Student: What surface of the target does this minibinder cover? The target is a DUF3368 domain-containing protein from Spirosomataceae.

Target sequence: MPEVLVVSDTSSIILLDKIGEIEILNKCFDKVYTTPIVAREFGISLPVWITVQETRNKIQQEKLNAIMDAGEASVLALASELGECYVLIDDNKARRYAEAVSQKYVGTLGLILRAKRLGVISTVRPLLEKIKKTDFWASESLYELILEEAGE

Starting binder: SFSLEDFESYSHEQKIAAIVEEYKKNPKSLKRVIVMYKGFGVRDEEDLKEILSALKARGLLTQEQVDSFLQ

Here is the predicted structure of the unmutated complex.
Amino acid sequence: MPEVLVVSDTSSIILLDKIGEIEILNKCFDKVYTTPIVAREFGISLPVWITVQETRNKIQQEKLNAIMDAGEASVLALASELGECYVLIDDNKARRYAEAVSQKYVGTLGLILRAKRLGVISTVRPLLEKIKKTDFWASESLYELILEEAGE
Amino acid sequence: SFSLEDFESYSHEQKIAAIVEEYKKNPKSLKRVIVMYKGFGVRDEEDLKEILSALKARGLLTQEQVDSFLQ
């Protein structure tokens, strides 16, 4: 069975930490990666199960940093070196690039649905209520769609 | 049919195809498929216009319906 890998950006790790749910990453994916730039931006110790890995292709990373922030550029550059993986991103510019190069991604709300499907959480509503208290924005129609998908 | 999790993992072309099929099954679902795309695809105005154009190109919307939704 192939391992399911994810490369996580700064904003996603910060969000999960703020709502006390960073362990969802470890439970939903076989391996969780990030980059030294993201680790530095996070500013405190990451869980030991997050592998901090430097990119090999600095030219590609620098090219991406011309059109997106340094954390996202490093994450997408690392993902291109890992083979089959997800990138955890919510930013539209980063998602548009990922789609253009056929890089799979998952967002915060997709991660919550994954956690429900895998039995990591029993209900999504408590997590959605926590997320509403952060600066993460989603319309009420989108929250209702998530609840409908989850059968809640 | 597809889950929202699967939809998010689709390529751009697969996302468009999935939206077209969902709308064919239920033409009253246009607003819902737009919310679905905005949440699990690329969340910007240009992609919304692209989706509506794709539906129109396939004969599933008129230009009047496209214009009405964008208001």
């Amino acid at each position: 069975m192939p391992e399911v890998l994810v490369v996580s950006d700064t904003s996603s790790i910060i969000l999960l930490d703020k709502i006390g749910e960073i362990e969802i990453l470890n439970k939903c994916f076989d391996k969780v990666y990030t980059t030294p730039i993201v680790a530095r931006e996070f500013g405190i110790s990451l869980p030991v199960w997050i592998t901090v890995q430097e990119t090999r292709n600095k030219i590609q990373q620098e090219k991406l940093n011309a059109i997106m922030d340094a954390g996202e550029a490093s994450v997408l550059a690392l993902a291109s070196e890992l083979g089959e993986c997800y990138v955890l991103i919510d930013d539209n510019k980063a998602r548009r690039y990922a789609e253009a190069v056929s890089q799979k991604y998952v967002g915060t709300l997709g991660l919550i649905l994954r956690a429900k499907r895998l039995g990591v959480i029993s209900t999504v509503r408590p997590l959605l209520e926590k997320i509403k208290k952060t600066d993460f924005w989603a319309s009420e129609s989108l929250y209702e769609l998530i609840l409908e998908e989850a059968g809640e | 049919s597809f889950s929202l999790e699967d939809f998010e993992s689709y390529s751009h072309e697969q996302k468009i195809a999935a939206i077209v099929e969902e709308y064919k099954k239920n033409p009253k679902s246009l607003k819902r498929v737009i919310v679905m795309y905005k949440g699990f695809g690329v969340r910007d105005e240009e992609d919304l216009k692209e989706i509506l154009s794709a539906l129109k190109a396939r004969g599933l919307l008129t230009q009047e319906q496209v214009d009405s939704f964008l208001q």

Tutor: It covers a hydrophobic patch, formed by target L109, L113, L142, L145 and I146, and its charged surroundings. Target R95, R96 and E99 lie along one helix, R114 and R117 along another, and E148 and E149 near the chain's end. Every structure and change in binding here is computed, not measured. Substitutions are always in the binder, and each mutant is compared with the incumbent, the best design so far.

Student: What does K15M+R43H do?

Tutor: It ranks far lower, with no reliable pose. Binder K15 forms a salt bridge with target E99 and a hydrogen bond with Y105, and methionine can supply neither. Binder R43 bonds to target N92 through the backbone, so its side chain's role is less clear. Either substitution could be responsible.

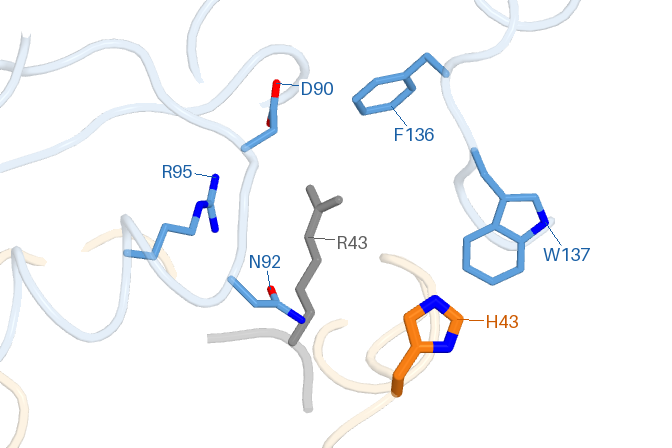
R43H is overlaid on the incumbent's pose near target N92, R95 and W137, with the old side chain gray, the new one orange and target residues blue. Dashes in these pictures mark polar contacts in a single prediction; the text goes by what most predictions agree on, which may be fewer bonds.

Student: And E5Q+E8K?

Tutor: Binding is predicted to weaken sharply, and the pose is uncertain. In binder helix 1, E5 pairs with target R114 and R117, while E8 pairs with R95, rests on Y105 and V106, and hydrogen-bonds to the G107 backbone. Neutralizing one acid and reversing the other probably spoils the match to these arginines.

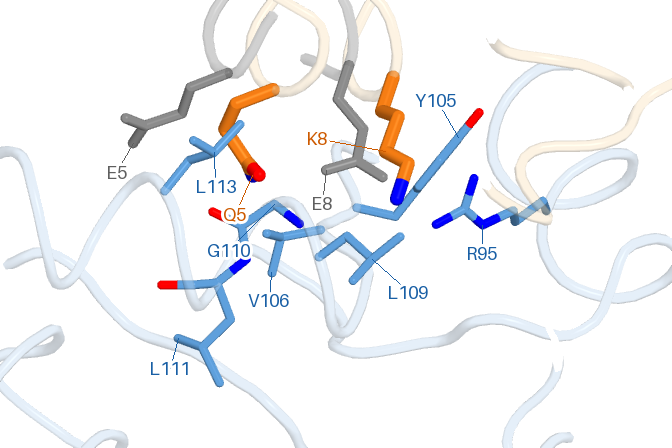
E5Q+E8K is overlaid on the incumbent's pose near target R95, Y105, V106 and L113.

Student: How does V42P+L60K fare?

Tutor: It ranks higher and becomes the incumbent. In a binder loop, V42 lies against target N92, R95 and R96, whereas proline lies against R95, R96 and E99. Binder H12 and K15 gain packing on target E99, and binder R32 gains a salt bridge to E149, though binder D47 loses its own to R96. Proline may steady the loop. Position 60 has no lasting target contact as either residue, but the two effects cannot be separated.

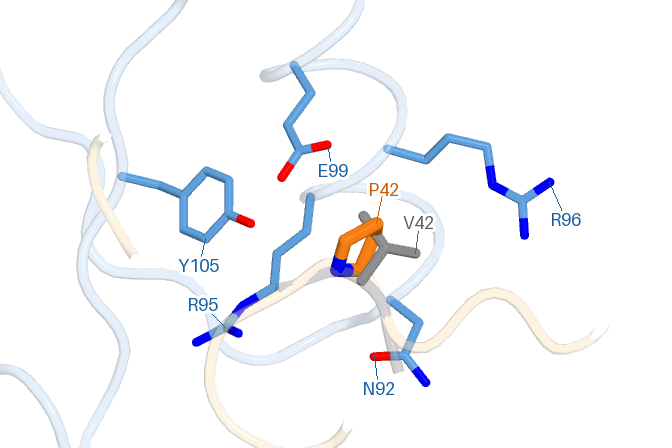
V42P is shown with target N92, R95, R96 and E99.

Student: What about M36L?

Tutor: It is far inferior by the score. In binder helix 3, methionine only grazes target L145 and leucine packs against it, but binder R32 loses its salt bridge to target E149. Branching might disturb the local fit, though the contacts hardly explain so large a drop.

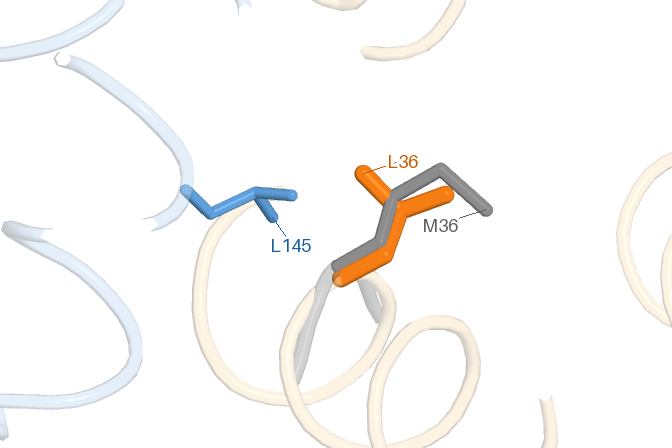
M36L is shown beside target L145.

Student: What happens with E5L+E8R?

Tutor: By the model, it is much less likely to bind, and no dependable pose emerges. Leucine cannot pair with target R114 or R117, and arginine at binder position 8 would face target R95. Lost charge complementarity is again a plausible cause.

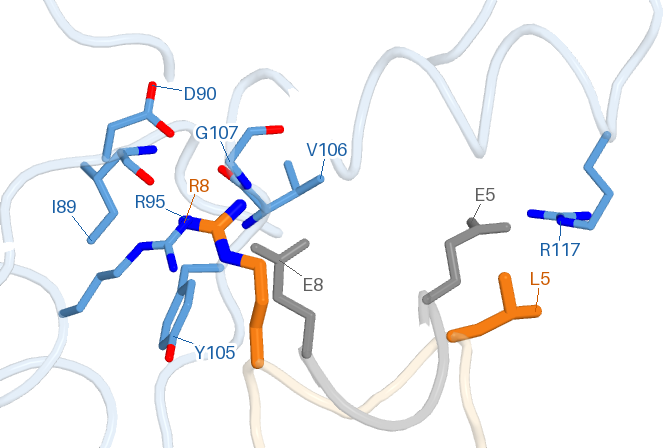
E5L+E8R is overlaid on the incumbent's pose near target R95, Y105 and R117.

Student: And L4M?

Tutor: It ranks far lower. Like leucine, methionine in binder helix 1 packs against target L113, L145 and E149 and keeps the backbone hydrogen bond to E149. The contacts leave this result unexplained.

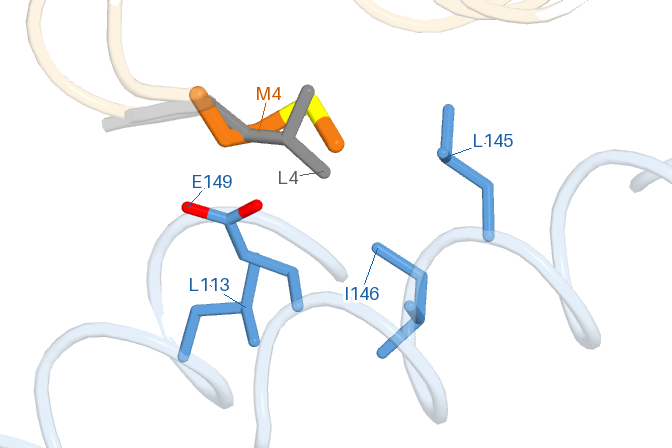
L4M is shown among target L113, L145, I146 and E149.

Student: What does E8S do?

Tutor: It is predicted to weaken binding greatly, leaving the pose unresolved. This isolates binder position 8 without reversing its charge. Serine is neutral and short, which suggests that glutamate's charge and reach toward target R95 and the G107 backbone matter in themselves.

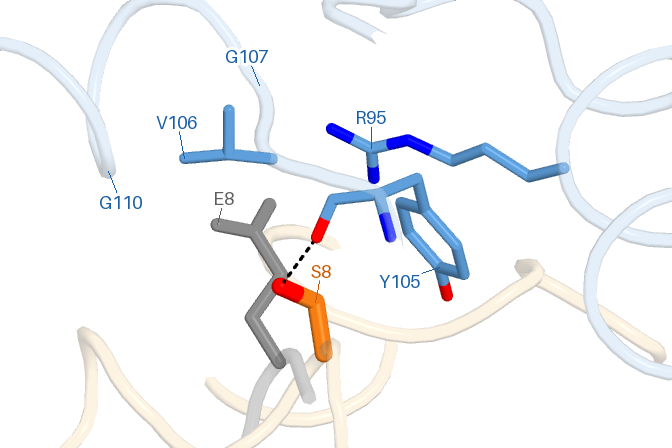
E8S is shown with target R95, Y105, V106 and G107.

Student: How about S3R+G41Q?

Tutor: It is far inferior by the score, without a trustworthy pose. Binder S3 only brushes target E149, while loop residue G41 makes a backbone hydrogen bond to target R95. Glutamine might crowd the loop or resist a shape that glycine adopts easily, but S3R could also contribute.

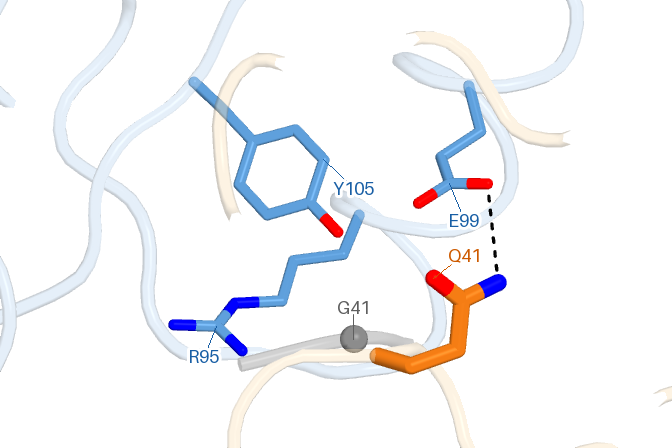
G41Q is shown near target R95, E99 and Y105.

Student: And E8W+G41Q?

Tutor: This ranks far lower too, and the binder cannot be placed with confidence. Tryptophan puts a bulky, neutral ring where glutamate pairs with target R95. Since E8S is costly alone, losing that glutamate could suffice, so we learn little about G41Q.

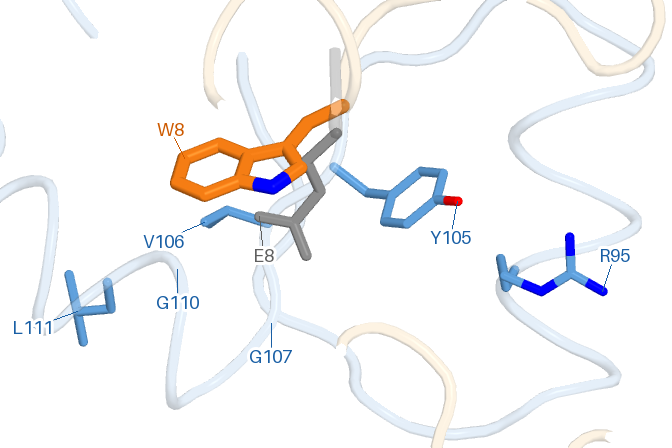
E8W is shown near target R95, Y105, V106 and G107.

Student: What comes of G39N?

Tutor: The model makes it much less likely to bind and settles on no pose. G39, at the end of binder helix 3, makes a backbone hydrogen bond to target R95. Asparagine has the same backbone groups, so I infer that a side chain lacks room or alters the turn.

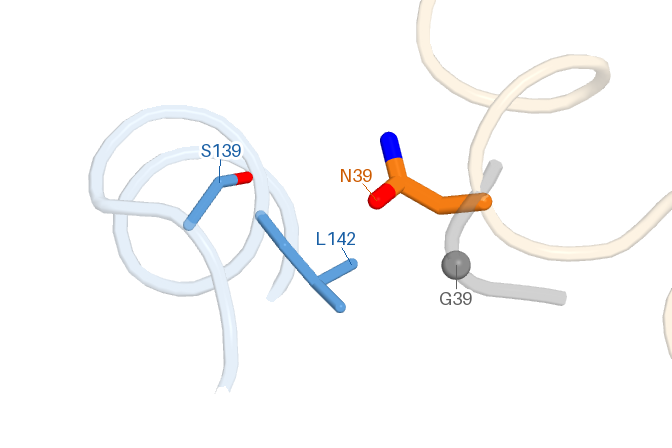
G39N is shown near target S139 and L142.

Student: What about E5N+R32G?

Tutor: Predicted binding weakens greatly, with no reliable pose. Asparagine gives up the salt bridges to target R114 and R117. Glycine removes an arginine that lies across target L145 and pairs with E148 and E149, and it may also loosen binder helix 3. Their shares are unknown.

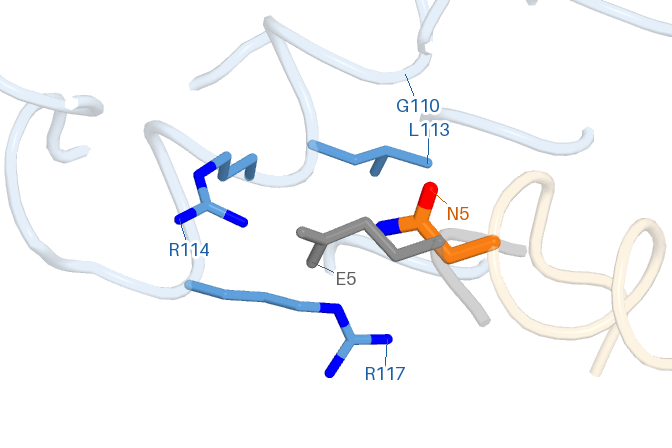
E5N is shown with target L113, R114 and R117.

Student: How does V35Y compare?

Tutor: It is far inferior by the score, and its placement is uncertain. Valine in binder helix 3 nestles against target S141, L142 and L145. Tyrosine is probably too large for that space.

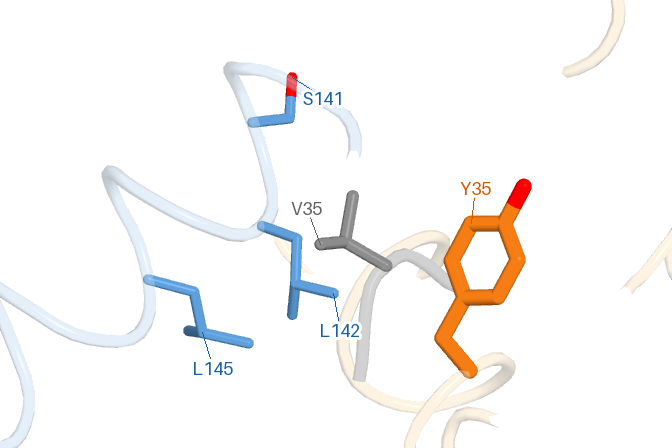
V35Y is overlaid on the incumbent's pose beside target S141, L142 and L145.

Student: And G39I+P42S?

Tutor: It ranks far lower and has no convincing pose. Isoleucine adds bulk where the binder backbone meets target R95, while serine replaces the rigid proline against R95, R96 and E99. The result fits the tight space suggested by G39N, though P42S may contribute.

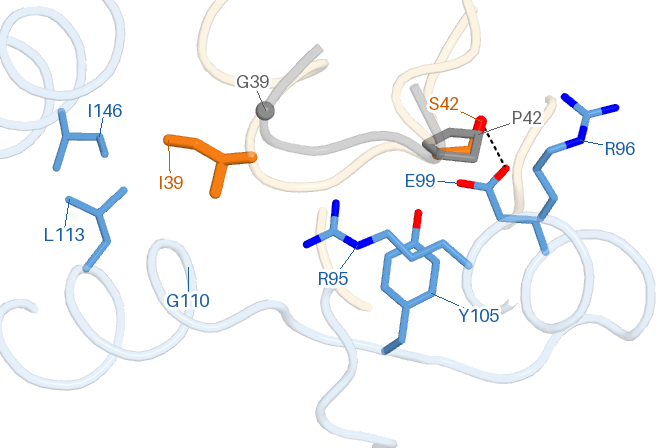
G39I+P42S is shown with target R95, R96, E99 and L113.

Student: What does R32A+P42S give?

Tutor: A large predicted weakening of binding. Alanine scarcely reaches target L145 and cannot pair with E148 or E149. Serine still packs on target R95 and R96 and now hydrogen-bonds to E99. Binder D47 regains its salt bridge to target R96 but sits near the like-charged E99. Binder H12 loses hold of target E99, and binder K15 of Y105. I suspect the missing arginine, but neither substitution is isolated.

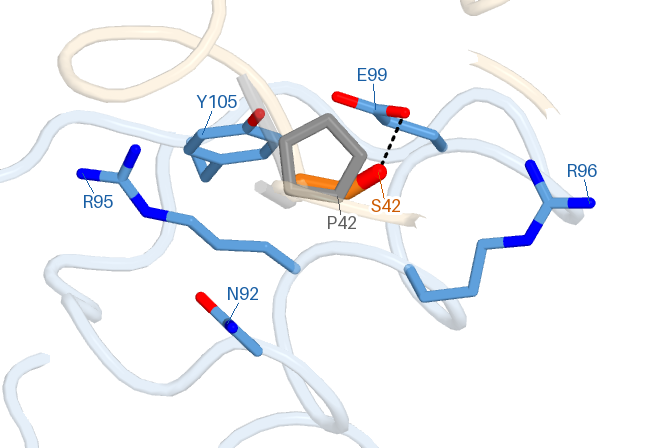
P42S is shown with target R95, R96 and E99.

Student: How about G41M+R43K?

Tutor: It ranks lower, though the drop is less severe. Methionine only skims target N92, R95 and Y105, and glycine's backbone bond to R95 is gone. Lysine keeps arginine's packing on target N92 and adds backbone hydrogen bonds to N92 and R96. However, binder G39 loses its bond to target R95, and binder F40 leaves target L109 and L113. The pair appears to displace the loop at a net cost.

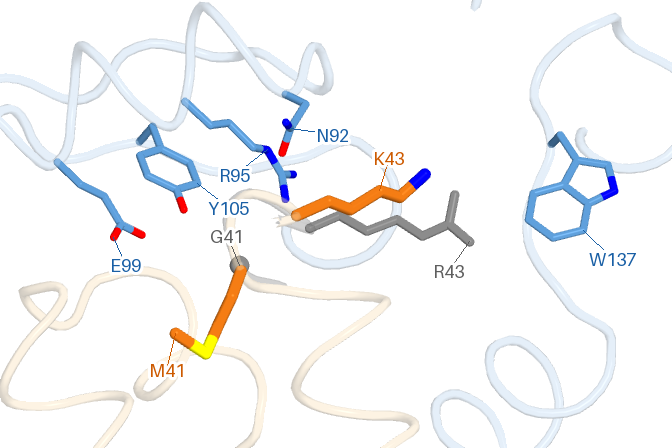
G41M+R43K is shown near target N92, R95, E99 and Y105.

Student: And L4Q+S9E?

Tutor: By the model, it is far less likely to bind, with no secure pose. Glutamine brings a polar amide to where leucine meets target L113 and L145. Binder S9 has only glancing contact with target K104, and any attraction glutamate offers there does not rescue the pair. Given L4M, position 4 may be sensitive to shape as well as polarity.

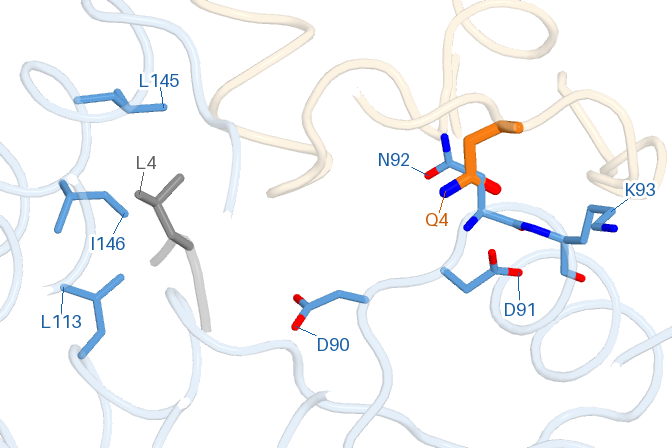
L4Q is overlaid on the incumbent's pose, with target L113, L145 and I146 among the residues drawn.

Student: What does K15R do?

Tutor: It is predicted to strengthen binding and becomes the incumbent. Arginine in binder helix 2 keeps lysine's packing and salt bridge with target E99 and its hydrogen bond to Y105, but the pose shifts. Binder S11 now packs on target S102, binder M36 packs on target L145, and the backbones of binder G39 and target S139 form a hydrogen bond. Binder L4 loses packing on target L145 and E149, as does binder E5 on target R114. Arginine's longer, broader tip may hold the same partners from a more favorable position.

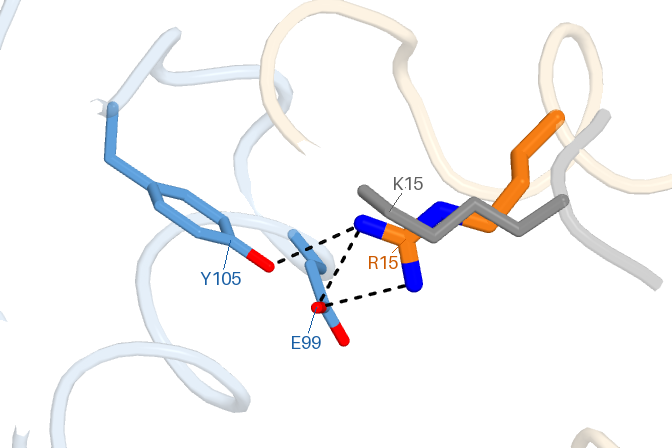
K15R is shown with target E99 and Y105.

Student: Which design is best overall?

Tutor: The one carrying K15R+V42P+L60K, which ranks far above the start and has a confidently predicted interface.

Its sequence: SFSLEDFESYSHEQRIAAIVEEYKKNPKSLKRVIVMYKGFGPRDEEDLKEILSALKARGKLTQEQVDSFLQ

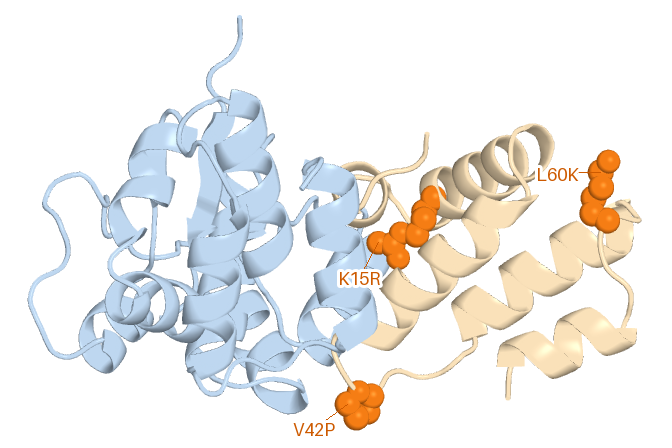
The whole final complex has the target pale blue, the binder pale orange and the side chains that differ from the start as orange spheres.

Student: So what does this target want from a binder?

Tutor: The predictions favor closely fitted hydrophobic side chains surrounded by matching charges. Binder L4 meets target L113, V35 meets L142 and L145, and M36 meets L145. Even conservative swaps at 4 and 36 rank far lower, as does an aromatic ring at 35. Binder F40 packs on target R95 and L142, but is never varied.

Among the charges, they favor glutamate at binder position 8 for target R95, and arginine at 15 for E99 and Y105. Binder E5, facing target R117, and R32, facing E148 and E149, also look worth keeping, though each is only changed in combination. Binder D44 and D47 pair with target R96 but are untested.

Around the binder loop, they favor glycine at 39 and, less certainly, glycine at 41 and proline at 42, whose backbones bond to target S139 or N92. They suggest avoiding side chains on those glycines, extra bulk or polarity against the hydrophobic patch, and neutral or positive replacements for the glutamates facing the target's arginines.